The binder, an antibody Fv, covered a mixed surface on a UTRA domain-containing protein from Streptomycetaceae: a stretch of strands and loops bearing aromatic and charged side chains, flanked by a short helix. Every structure and binding effect described here was computed, and however plausible, none was measured.

Target sequence: MSINVTLAKESFTCGVPTEHESKTLKIGSAVPVIRYTRRHVAEDGRIVEVAFPIVRRGDTTVVEFDIPLD

Starting design: VH: EVQLQESGPSLVKPSQTLSLTCSVTGDSITSGYWNWIRKFPGNKLEYMGYIDYSGITLYNPSLKSRISITRDTSKNQYYLQLNSVTTEDTATYYCARIIPNELMSYWGQGTTLTVSS VL: DVLMTQTPLSLPVSLGDQASISCRSSQSYIDSNGDPLFEWYLQKPGQSPKLLIYKASNRASGVPDRFSGSGSGTDFTLKISRVEAEDLGVYYCFQFGISSWTFGAGTKLELK

Predicted complex (target, then binder):
């Protein structure tokens, strides 16, 4: 009934583009892609939702985040 | 049908915190993505950020140090705070339900907020 | 960080004209089905923005078929086949990215 989401997991995976991905992104078939997903995980470990799936070319992708220092 | 309504002050002094409320009817804020957008004089739109159905937020990097989006699921409301405002934050503020690649979006009517001494 | 370049910024038309608005993005994003994470919005005078096109080419609910969107990669176009008075306003492109969602600067469609 009530599902407690306790964790959001963000994943970046690299792969070979599908034909459709290559065409839509306008990249060659040898250009890797990065697939980003965010999964919401319940307290019992079930994946409740796969949110916000995004694919982009991987050869120019930089991932940055800030880590606050005290 | 989903309806959103912004509320809050229409005038804020520089260096203060802008605080707005979005009241949602016709759907629960535990479903979907709940956004803040502003329109500057001259018609430029700026996406500010969201709080999603699980309470997870995304903020525009240009606002990241000043913005906070929170919610109260029992009131079906979500909130915008923007710290340390200047006159450049004068805009019409919209709350909206926007979900990537869905066929509908829902917007409030907007509220104009002026930052002035 | 995504830069969206929308052209033209102002588009004067006569009723019945065809209109074309272009948007270029510095980054290309698609969803897991391979559809562009790209939309068009219209804000009519005195109203809030409304979704016109999602997935670059799909009309939102209630949008007349005289509106068509096209494009992929980083180049996108909105066309209006016969402009009507109710189509006047400001058109915005919009893209969903991983760390940011971004609007274009807008194109004001107005009568000559």
């Amino acid at each position: 009934m009530s599902i407690n989401v306790t964790l959001a997991k963000e994943s970046f995976t690299c792969g070979v583009p599908t034909e459709h991905e290559s065409k839509t992104l306008k990249i060659g078939s040898a250009v890797p892609v990065i697939r980003y997903t965010r999964r919401h995980v319940a307290e019992d470990g079930r994946i409740v939702e796969v949110a916000f799936p995004i694919v982009r070319r991987g050869d120019t992708t930089v991932v940055e985040f800030d880590i606050p220092l005290d | 049908e989903v309806q959103l309504q912004e509320s809050g002050p229409s005038l804020v002094k520089p260096s203060q915190t802008l605080s707005l409320t979005c009241s949602v009817t016709g759907d629960s804020i535990t479903s979907g993505y709940w956004n803040w957008i502003r329109k500057f004089p001259g018609n430029k739109l700026e996406y500010m950020g969201y709080i999603d159905y699980s309470g997870i937020t995304l903020y525009n990097p240009s606002l990241k140090s000043r913005i906070s989006i929170t919610r109260d699921t029992s009131k079906n409301q979500y909130y915008l705070q923007l710290n340390s405002v200047t006159t450049e934050d004068t805009a019409t503020y919209y709350c909206a339900r926007i979900i990537p690649n869905e066929l509908m979006s829902y917007w409030g009517q907007g509220t104009t907020l002026t930052v002035s001494s | 960080d995504v830069l969206m370049t929308q052209t033209p910024l102002s588009l004067p038309v006569s009723l019945g004209d065809q209109a074309s608005i272009s948007c270029r993005s510095s980054q290309s994003y698609i969803d897991s089905n391979g559809d562009p994470l790209f939309e068009w919005y219209l804000q009519k005078p005195g109203q809030s923005p409304k979704l016109l096109i999602y997935k670059a080419s799909n009309r939102a609910s209630g949008v007349p078929d005289r509106f068509s969107g096209s494009g992929s990669g980083t180049d996108f176009t909105l066309k209006i086949s016969r402009v009507e008075a109710e189509d006047l306003g400001v058109y915005y492109c919009f893209q969903f990215g991983i760390s940011s969602w971004t609007f274009g600067a807008g194109t004001k469609l107005e009568l000559k």

Numbering runs sequentially along each chain, without an antibody numbering scheme. At the start, heavy-chain CDR-H1 and CDR-H2 gathered around the target's Arg38 and His40, while light-chain CDR-L1 lay across its helix and the segment from Pro53 to Arg56. Each trial was compared with the template, meaning the best design so far.

## Trial 1

In terms of predicted binding, light-chain Ile30Asp was a step backward. The CDR-L1 isoleucine had nestled among the target's Glu21, Thr24, Leu25 and Val55, with a backbone hydrogen bond to Val55. The mutant could not be placed reliably, perhaps because a carboxylate suits neither those greasy side chains nor the nearby glutamate.

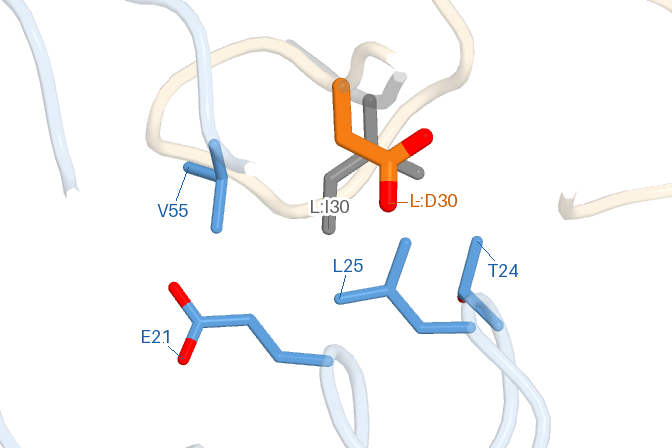
Light-chain Ile30Asp beside target Glu21, Thr24, Leu25 and Val55, with the old side chain gray, the new one orange and the target blue. Only one of the repeated predictions is pictured each time, with dashes for its possible hydrogen bonds; some don't hold up in repeat predictions, and the text doesn't count them.

## Trial 2

With light-chain Ser32Tyr, the target was predicted to find an essentially unchanged partner. Serine had touched only target Pro53, whereas tyrosine also reached Arg35, Ile54 and Val55 and hydrogen-bonded to the Tyr36 backbone. Light-chain Gly34 and Ser72 lost their hold on target Thr24, which may have offset the gain. The serine stayed.

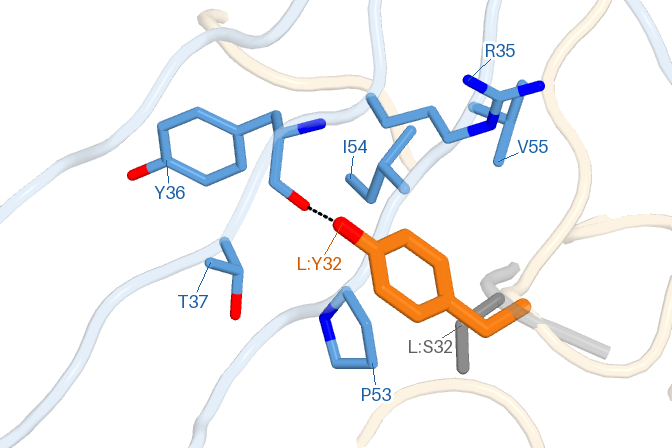
Light-chain Ser32Tyr with target Arg35, Tyr36, Pro53, Ile54 and Val55.

## Trial 3

Heavy-chain Asp52Asn appeared to compromise modelled binding. The CDR-H2 aspartate had formed a salt bridge with target Arg38, and the mutant's position on the target was uncertain. Asparagine is similar in size but neutral, so the charge probably mattered.

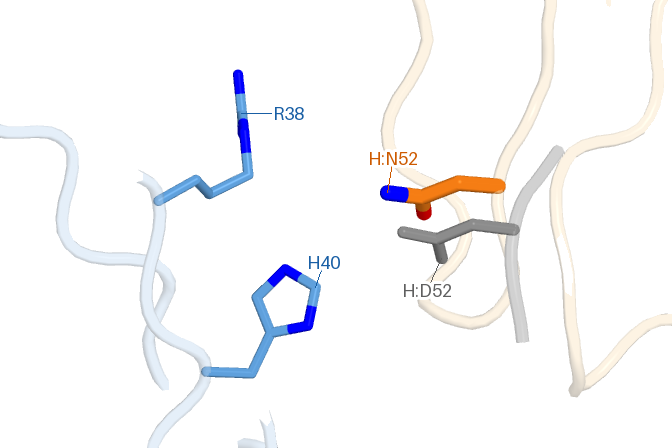
Heavy-chain Asp52Asn near target Arg38 and His40.

## Trial 4

Light-chain Gln27Glu with Tyr29Phe gave a better predicted binder, which became the template. Glutamate turned a hydrogen bond with target Arg56 into a salt bridge, while phenylalanine lay against Ile54 and Arg56 as tyrosine had. The charge pair is an appealing explanation, but neither mutation was tried alone.

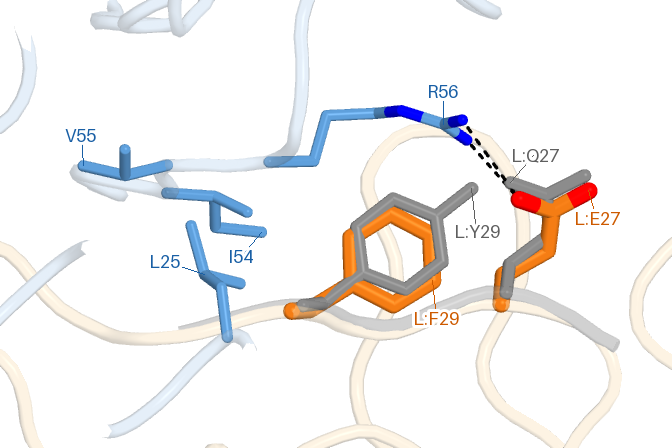
Light-chain Gln27Glu and Tyr29Phe with target Ile54, Val55 and Arg56.

## Trial 5

Light-chain Glu27Gln with Ile98Phe reduced predicted target engagement, leaving no dependable model of the complex. The reversion removed the charge facing target Arg56. In CDR-L3, isoleucine had fitted against target Phe12, Tyr36, Ile54 and Arg56, where a rigid ring might be too bulky. Either mutation could have been responsible.

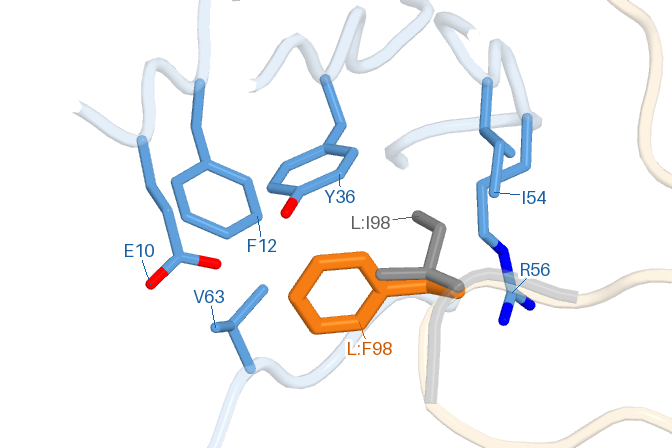
Light-chain Ile98Phe among target Phe12, Tyr36, Ile54 and Arg56.

## Trial 6

For modelled binding, heavy-chain Ser54Trp with light-chain Leu37Ser was a large step backward. The serine had touched target Val5 and hydrogen-bonded to His40, and the leucine had rested on Ile54. No convincing arrangement emerged, possibly because one mutation crowded a polar contact while the other stripped away a hydrophobic one.

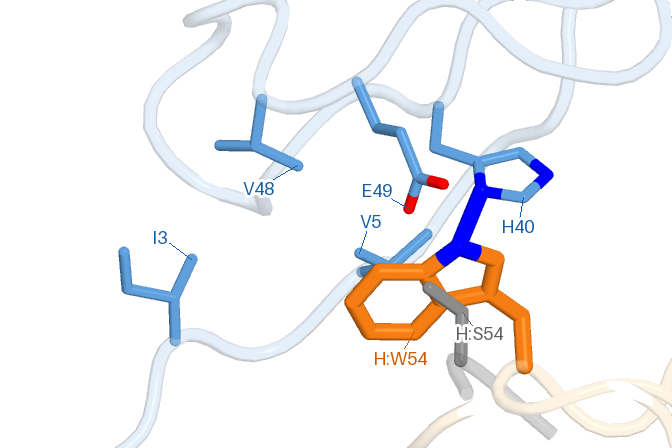
Heavy-chain Ser54Trp near target Val5 and His40.

## Trial 7

Given light-chain Phe29Val, the target was expected to find a much looser partner. The ring had covered target Ile54 and Arg56, and the mutant could not be docked with confidence. Valine is hydrophobic too, but probably too short to span both residues.

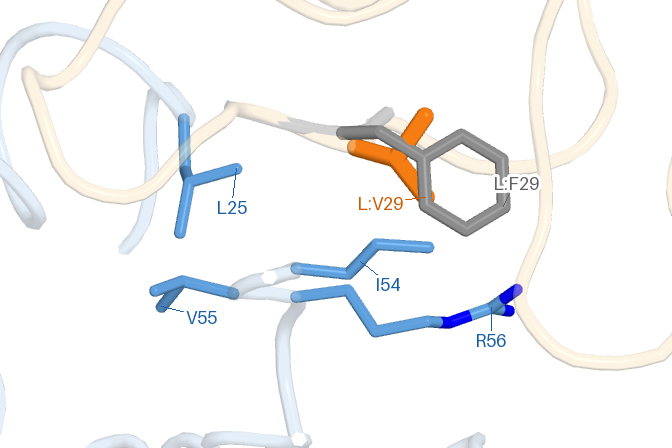
Light-chain Phe29Val facing target Ile54 and Arg56.

## Trial 8

Light-chain Ile30Val with Gly34Phe appeared to compromise predicted binding severely, and the complex was left ill-defined. Valine shortened the side chain lodged between the target's helix and Val55. Phenylalanine added bulk where the glycine backbone had hydrogen-bonded to target His20 and Thr24. Their effects could not be separated.

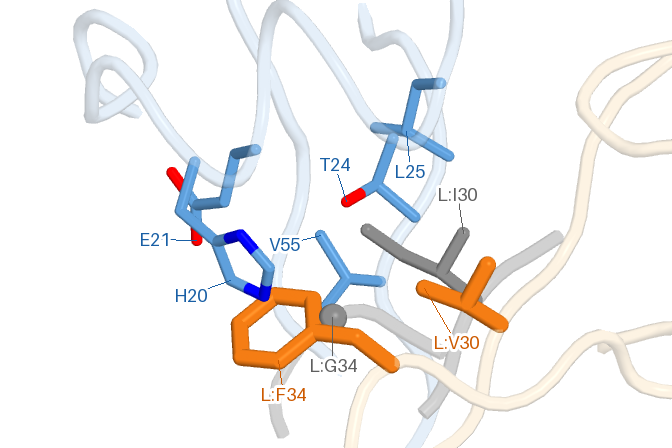
Light-chain Ile30Val and Gly34Phe with target His20, Glu21, Thr24, Leu25 and Val55.

## Trial 9

Light-chain Gly34Lys made a far worse binder in the calculations. Glycine had brought the loop's backbone up to target His20 and Thr24, while lysine yielded no trustworthy placement despite the nearby target Glu21. The turn may need glycine's flexibility, or simply lack room for a side chain.

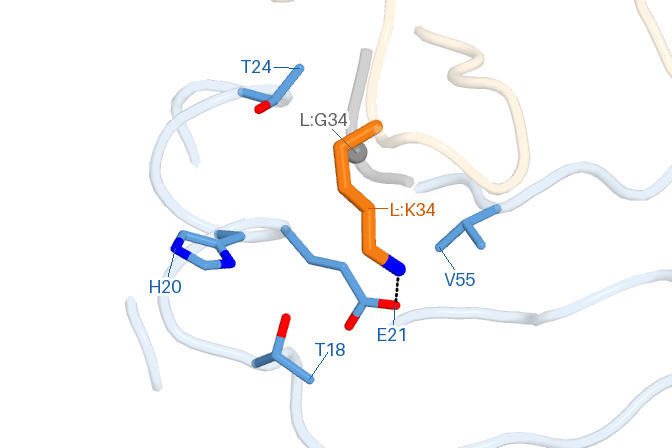
Light-chain Gly34Lys beside target His20, Glu21 and Thr24.

## Trial 10

Heavy-chain Ser54Tyr with light-chain Gly34Met sharply reduced computed engagement. Both put large side chains where small residues had hydrogen-bonded to the target, at His40 and the helix respectively, and no clear binding mode remained. Since replacing the glycine alone had been so costly, this said little about the serine.

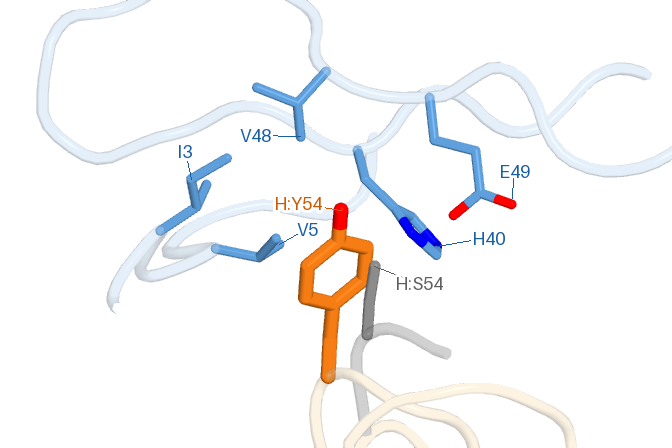
Heavy-chain Ser54Tyr near target Val5, His40 and Glu49.

## Trial 11

In predicted binding, heavy-chain Tyr53Phe with light-chain Ile98Leu was neither a gain nor a loss. Phenylalanine still leaned on target His40 and Glu49 but lacked tyrosine's hydrogen bonds to them. Leucine kept Tyr36 and let go of Phe12, Ile54 and Arg56. Either those contacts were dispensable or new packing of heavy-chain Tyr33 on target Phe52 compensated. Neither mutation was kept.

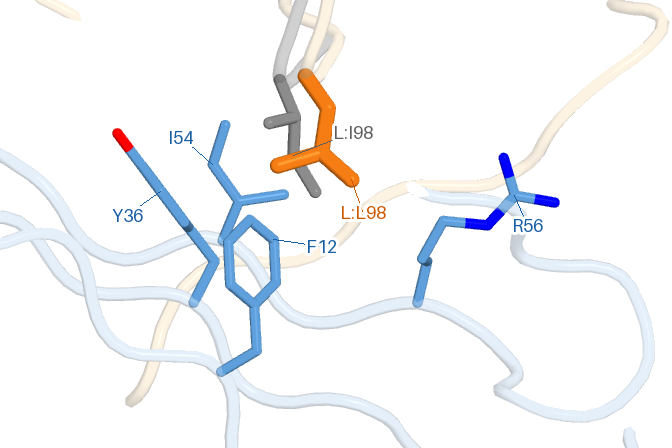
Light-chain Ile98Leu with target Phe12, Tyr36, Ile54 and Arg56.

## Trial 12

Light-chain Phe29Leu was predicted to offer the target a far looser partner. Although longer than valine, leucine also gave no credible complex. As tyrosine and phenylalanine had both sat on target Ile54 and Arg56, the site seemed to want a flat aromatic face, which can stack against arginine.

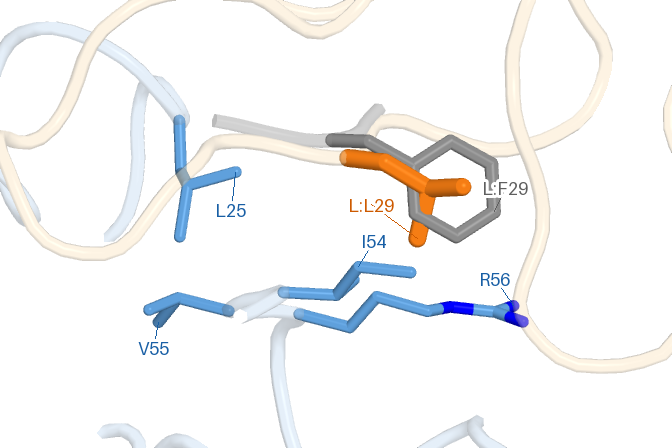
Light-chain Phe29Leu facing target Ile54 and Arg56.

## Trial 13

Heavy-chain Tyr53Asn appeared to boost modelled binding and was carried forward. Asparagine retained a hydrogen bond to target Glu49 while giving up the one to His40 and the ring's packing on both. A compact donor may suit this polar spot, though the contacts alone did not explain the gain.

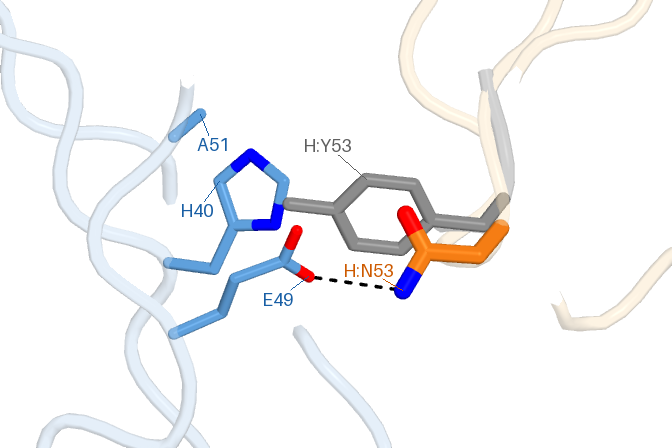
Heavy-chain Tyr53Asn beside target His40 and Glu49.

## Trial 14

Heavy-chain Tyr33Leu produced a much worse predicted binder. In the template, this CDR-H1 tyrosine only grazed target Arg38, Ala51 and Phe52, and leucine actually packed against Phe52, so the contacts did not account for the drop. Tyrosine had hydrogen-bonded to Arg38 in the starting design and may help organize that region.

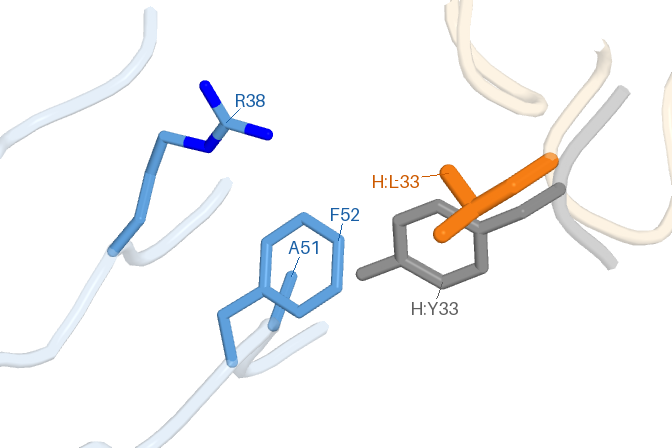
Heavy-chain Tyr33Leu with target Arg38, Ala51 and Phe52.

## Trial 15

Light-chain Ser32Asn with Pro36Leu improved computed engagement, and both joined the template. The positions kept their target partners, Pro53 and Thr24 respectively. Light-chain Ser72 shifted from target Thr24 to Lys26, and light-chain Gly34 lost its hydrogen bond to Thr24. The loop may have settled differently, but neither mutation could be credited individually.

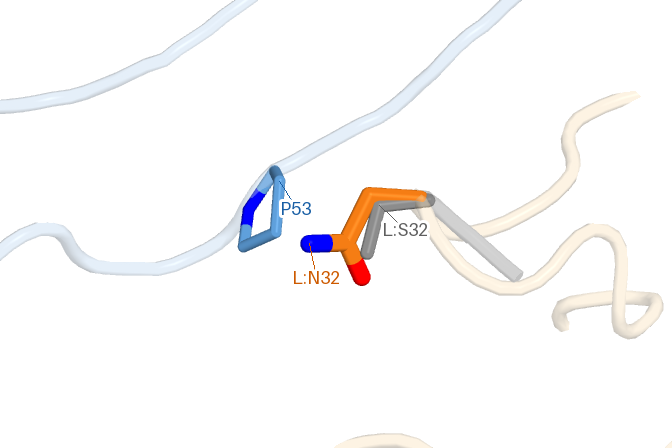
Light-chain Ser32Asn next to target Pro53.

## Trial 16

For predicted binding, light-chain Ala56Gly brought neither gain nor loss and was not retained. This CDR-L2 position had no lasting contact with the target in either form, although light-chain Ser72 regained its contact with target Thr24.

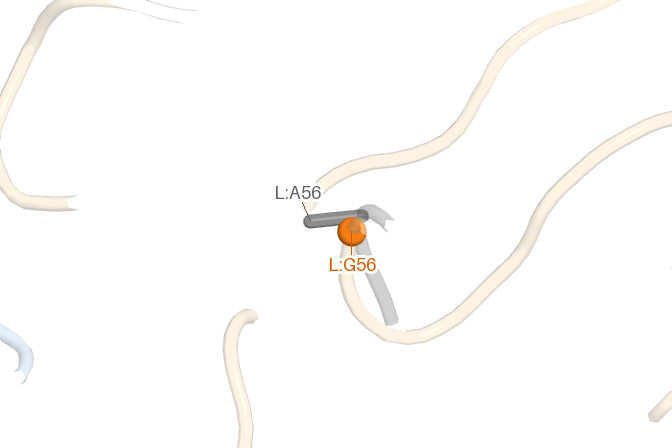
Light-chain Ala56Gly, with no target residue close enough to draw.

## Trial 17

With heavy-chain Ile56Arg and light-chain Leu36Phe, the target was expected to find a looser partner. Arginine traded isoleucine's packing on target Ala8, Arg38 and His40 for a salt bridge with Glu10, placing its positive charge near Arg38. Phenylalanine stayed on Thr24. Heavy-chain Lys64 gained a salt bridge with target Asp66, but heavy-chain Ser54 lost its bond to His40. Repulsion and lost packing may have outweighed the new charge pairs, although the phenylalanine could share the blame.

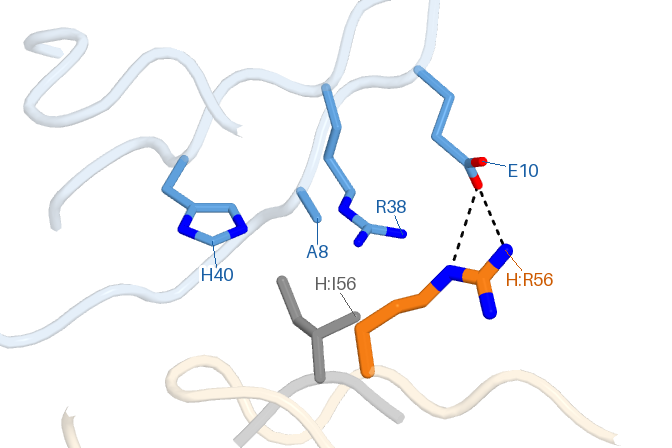
Heavy-chain Ile56Arg among target Ala8, Glu10, Arg38 and His40.

## Trial 18

Light-chain Ser28Ala appeared to boost predicted binding and was kept. Both side chains merely brushed target Leu25, Val55 and Arg56, but neighbouring light-chain Glu27 now packed against target Arg56 and Arg57. The benefit was probably indirect, through the loop's positioning.

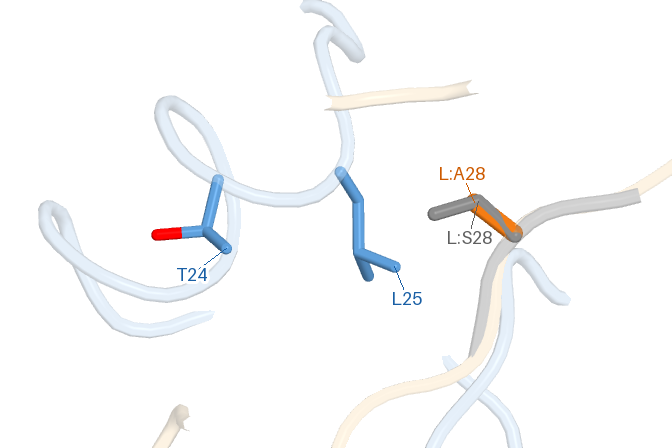
Light-chain Ser28Ala near target Thr24 and Leu25.

## The resulting design

The best design combined heavy-chain Tyr53Asn with light-chain Gln27Glu, Ser28Ala, Tyr29Phe, Ser32Asn and Pro36Leu. It was predicted to bind far better than the starting design, with a confidently modelled interface.

Final design: VH: EVQLQESGPSLVKPSQTLSLTCSVTGDSITSGYWNWIRKFPGNKLEYMGYIDNSGITLYNPSLKSRISITRDTSKNQYYLQLNSVTTEDTATYYCARIIPNELMSYWGQGTTLTVSS VL: DVLMTQTPLSLPVSLGDQASISCRSSEAFIDNNGDLLFEWYLQKPGQSPKLLIYKASNRASGVPDRFSGSGSGTDFTLKISRVEAEDLGVYYCFQFGISSWTFGAGTKLELK

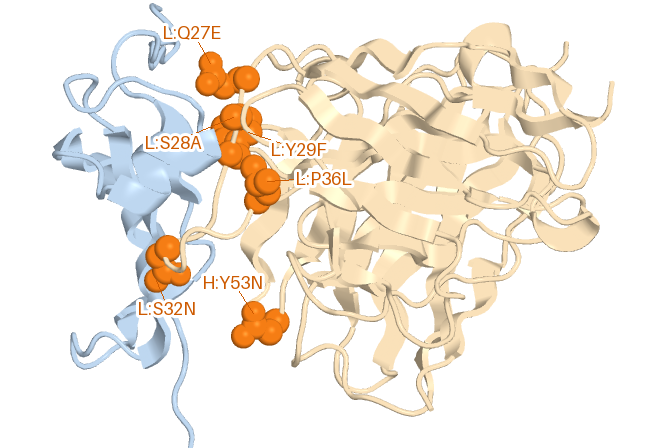
The whole final complex, with the target pale blue, the binder pale orange and side chains that differ from the start as orange spheres.

## What the target wants

The predictions favored an acidic and an aromatic partner at each of two target arginines. Arg38 took heavy-chain Asp52 and Tyr33, supported by heavy-chain Tyr50 and Ile56, while Arg56 took light-chain Glu27 and Phe29. Between the target's helix and Val55 they favored hydrophobic light-chain Ile30, with light-chain Gly34 letting the backbone approach His20. Small residues did well at heavy-chain 53, where asparagine met target Glu49, and at light-chain 28.

They disfavored neutralizing heavy-chain Asp52, replacing the rings at heavy-chain 33 or light-chain 29 with aliphatic side chains, putting an acid at light-chain 30, and replacing light-chain Gly34 with anything large. Bulk at heavy-chain 54 and positive charge near target Arg38 also looked unfavorable, though both were tested only alongside other mutations. Extra contacts alone did not ensure better predicted binding.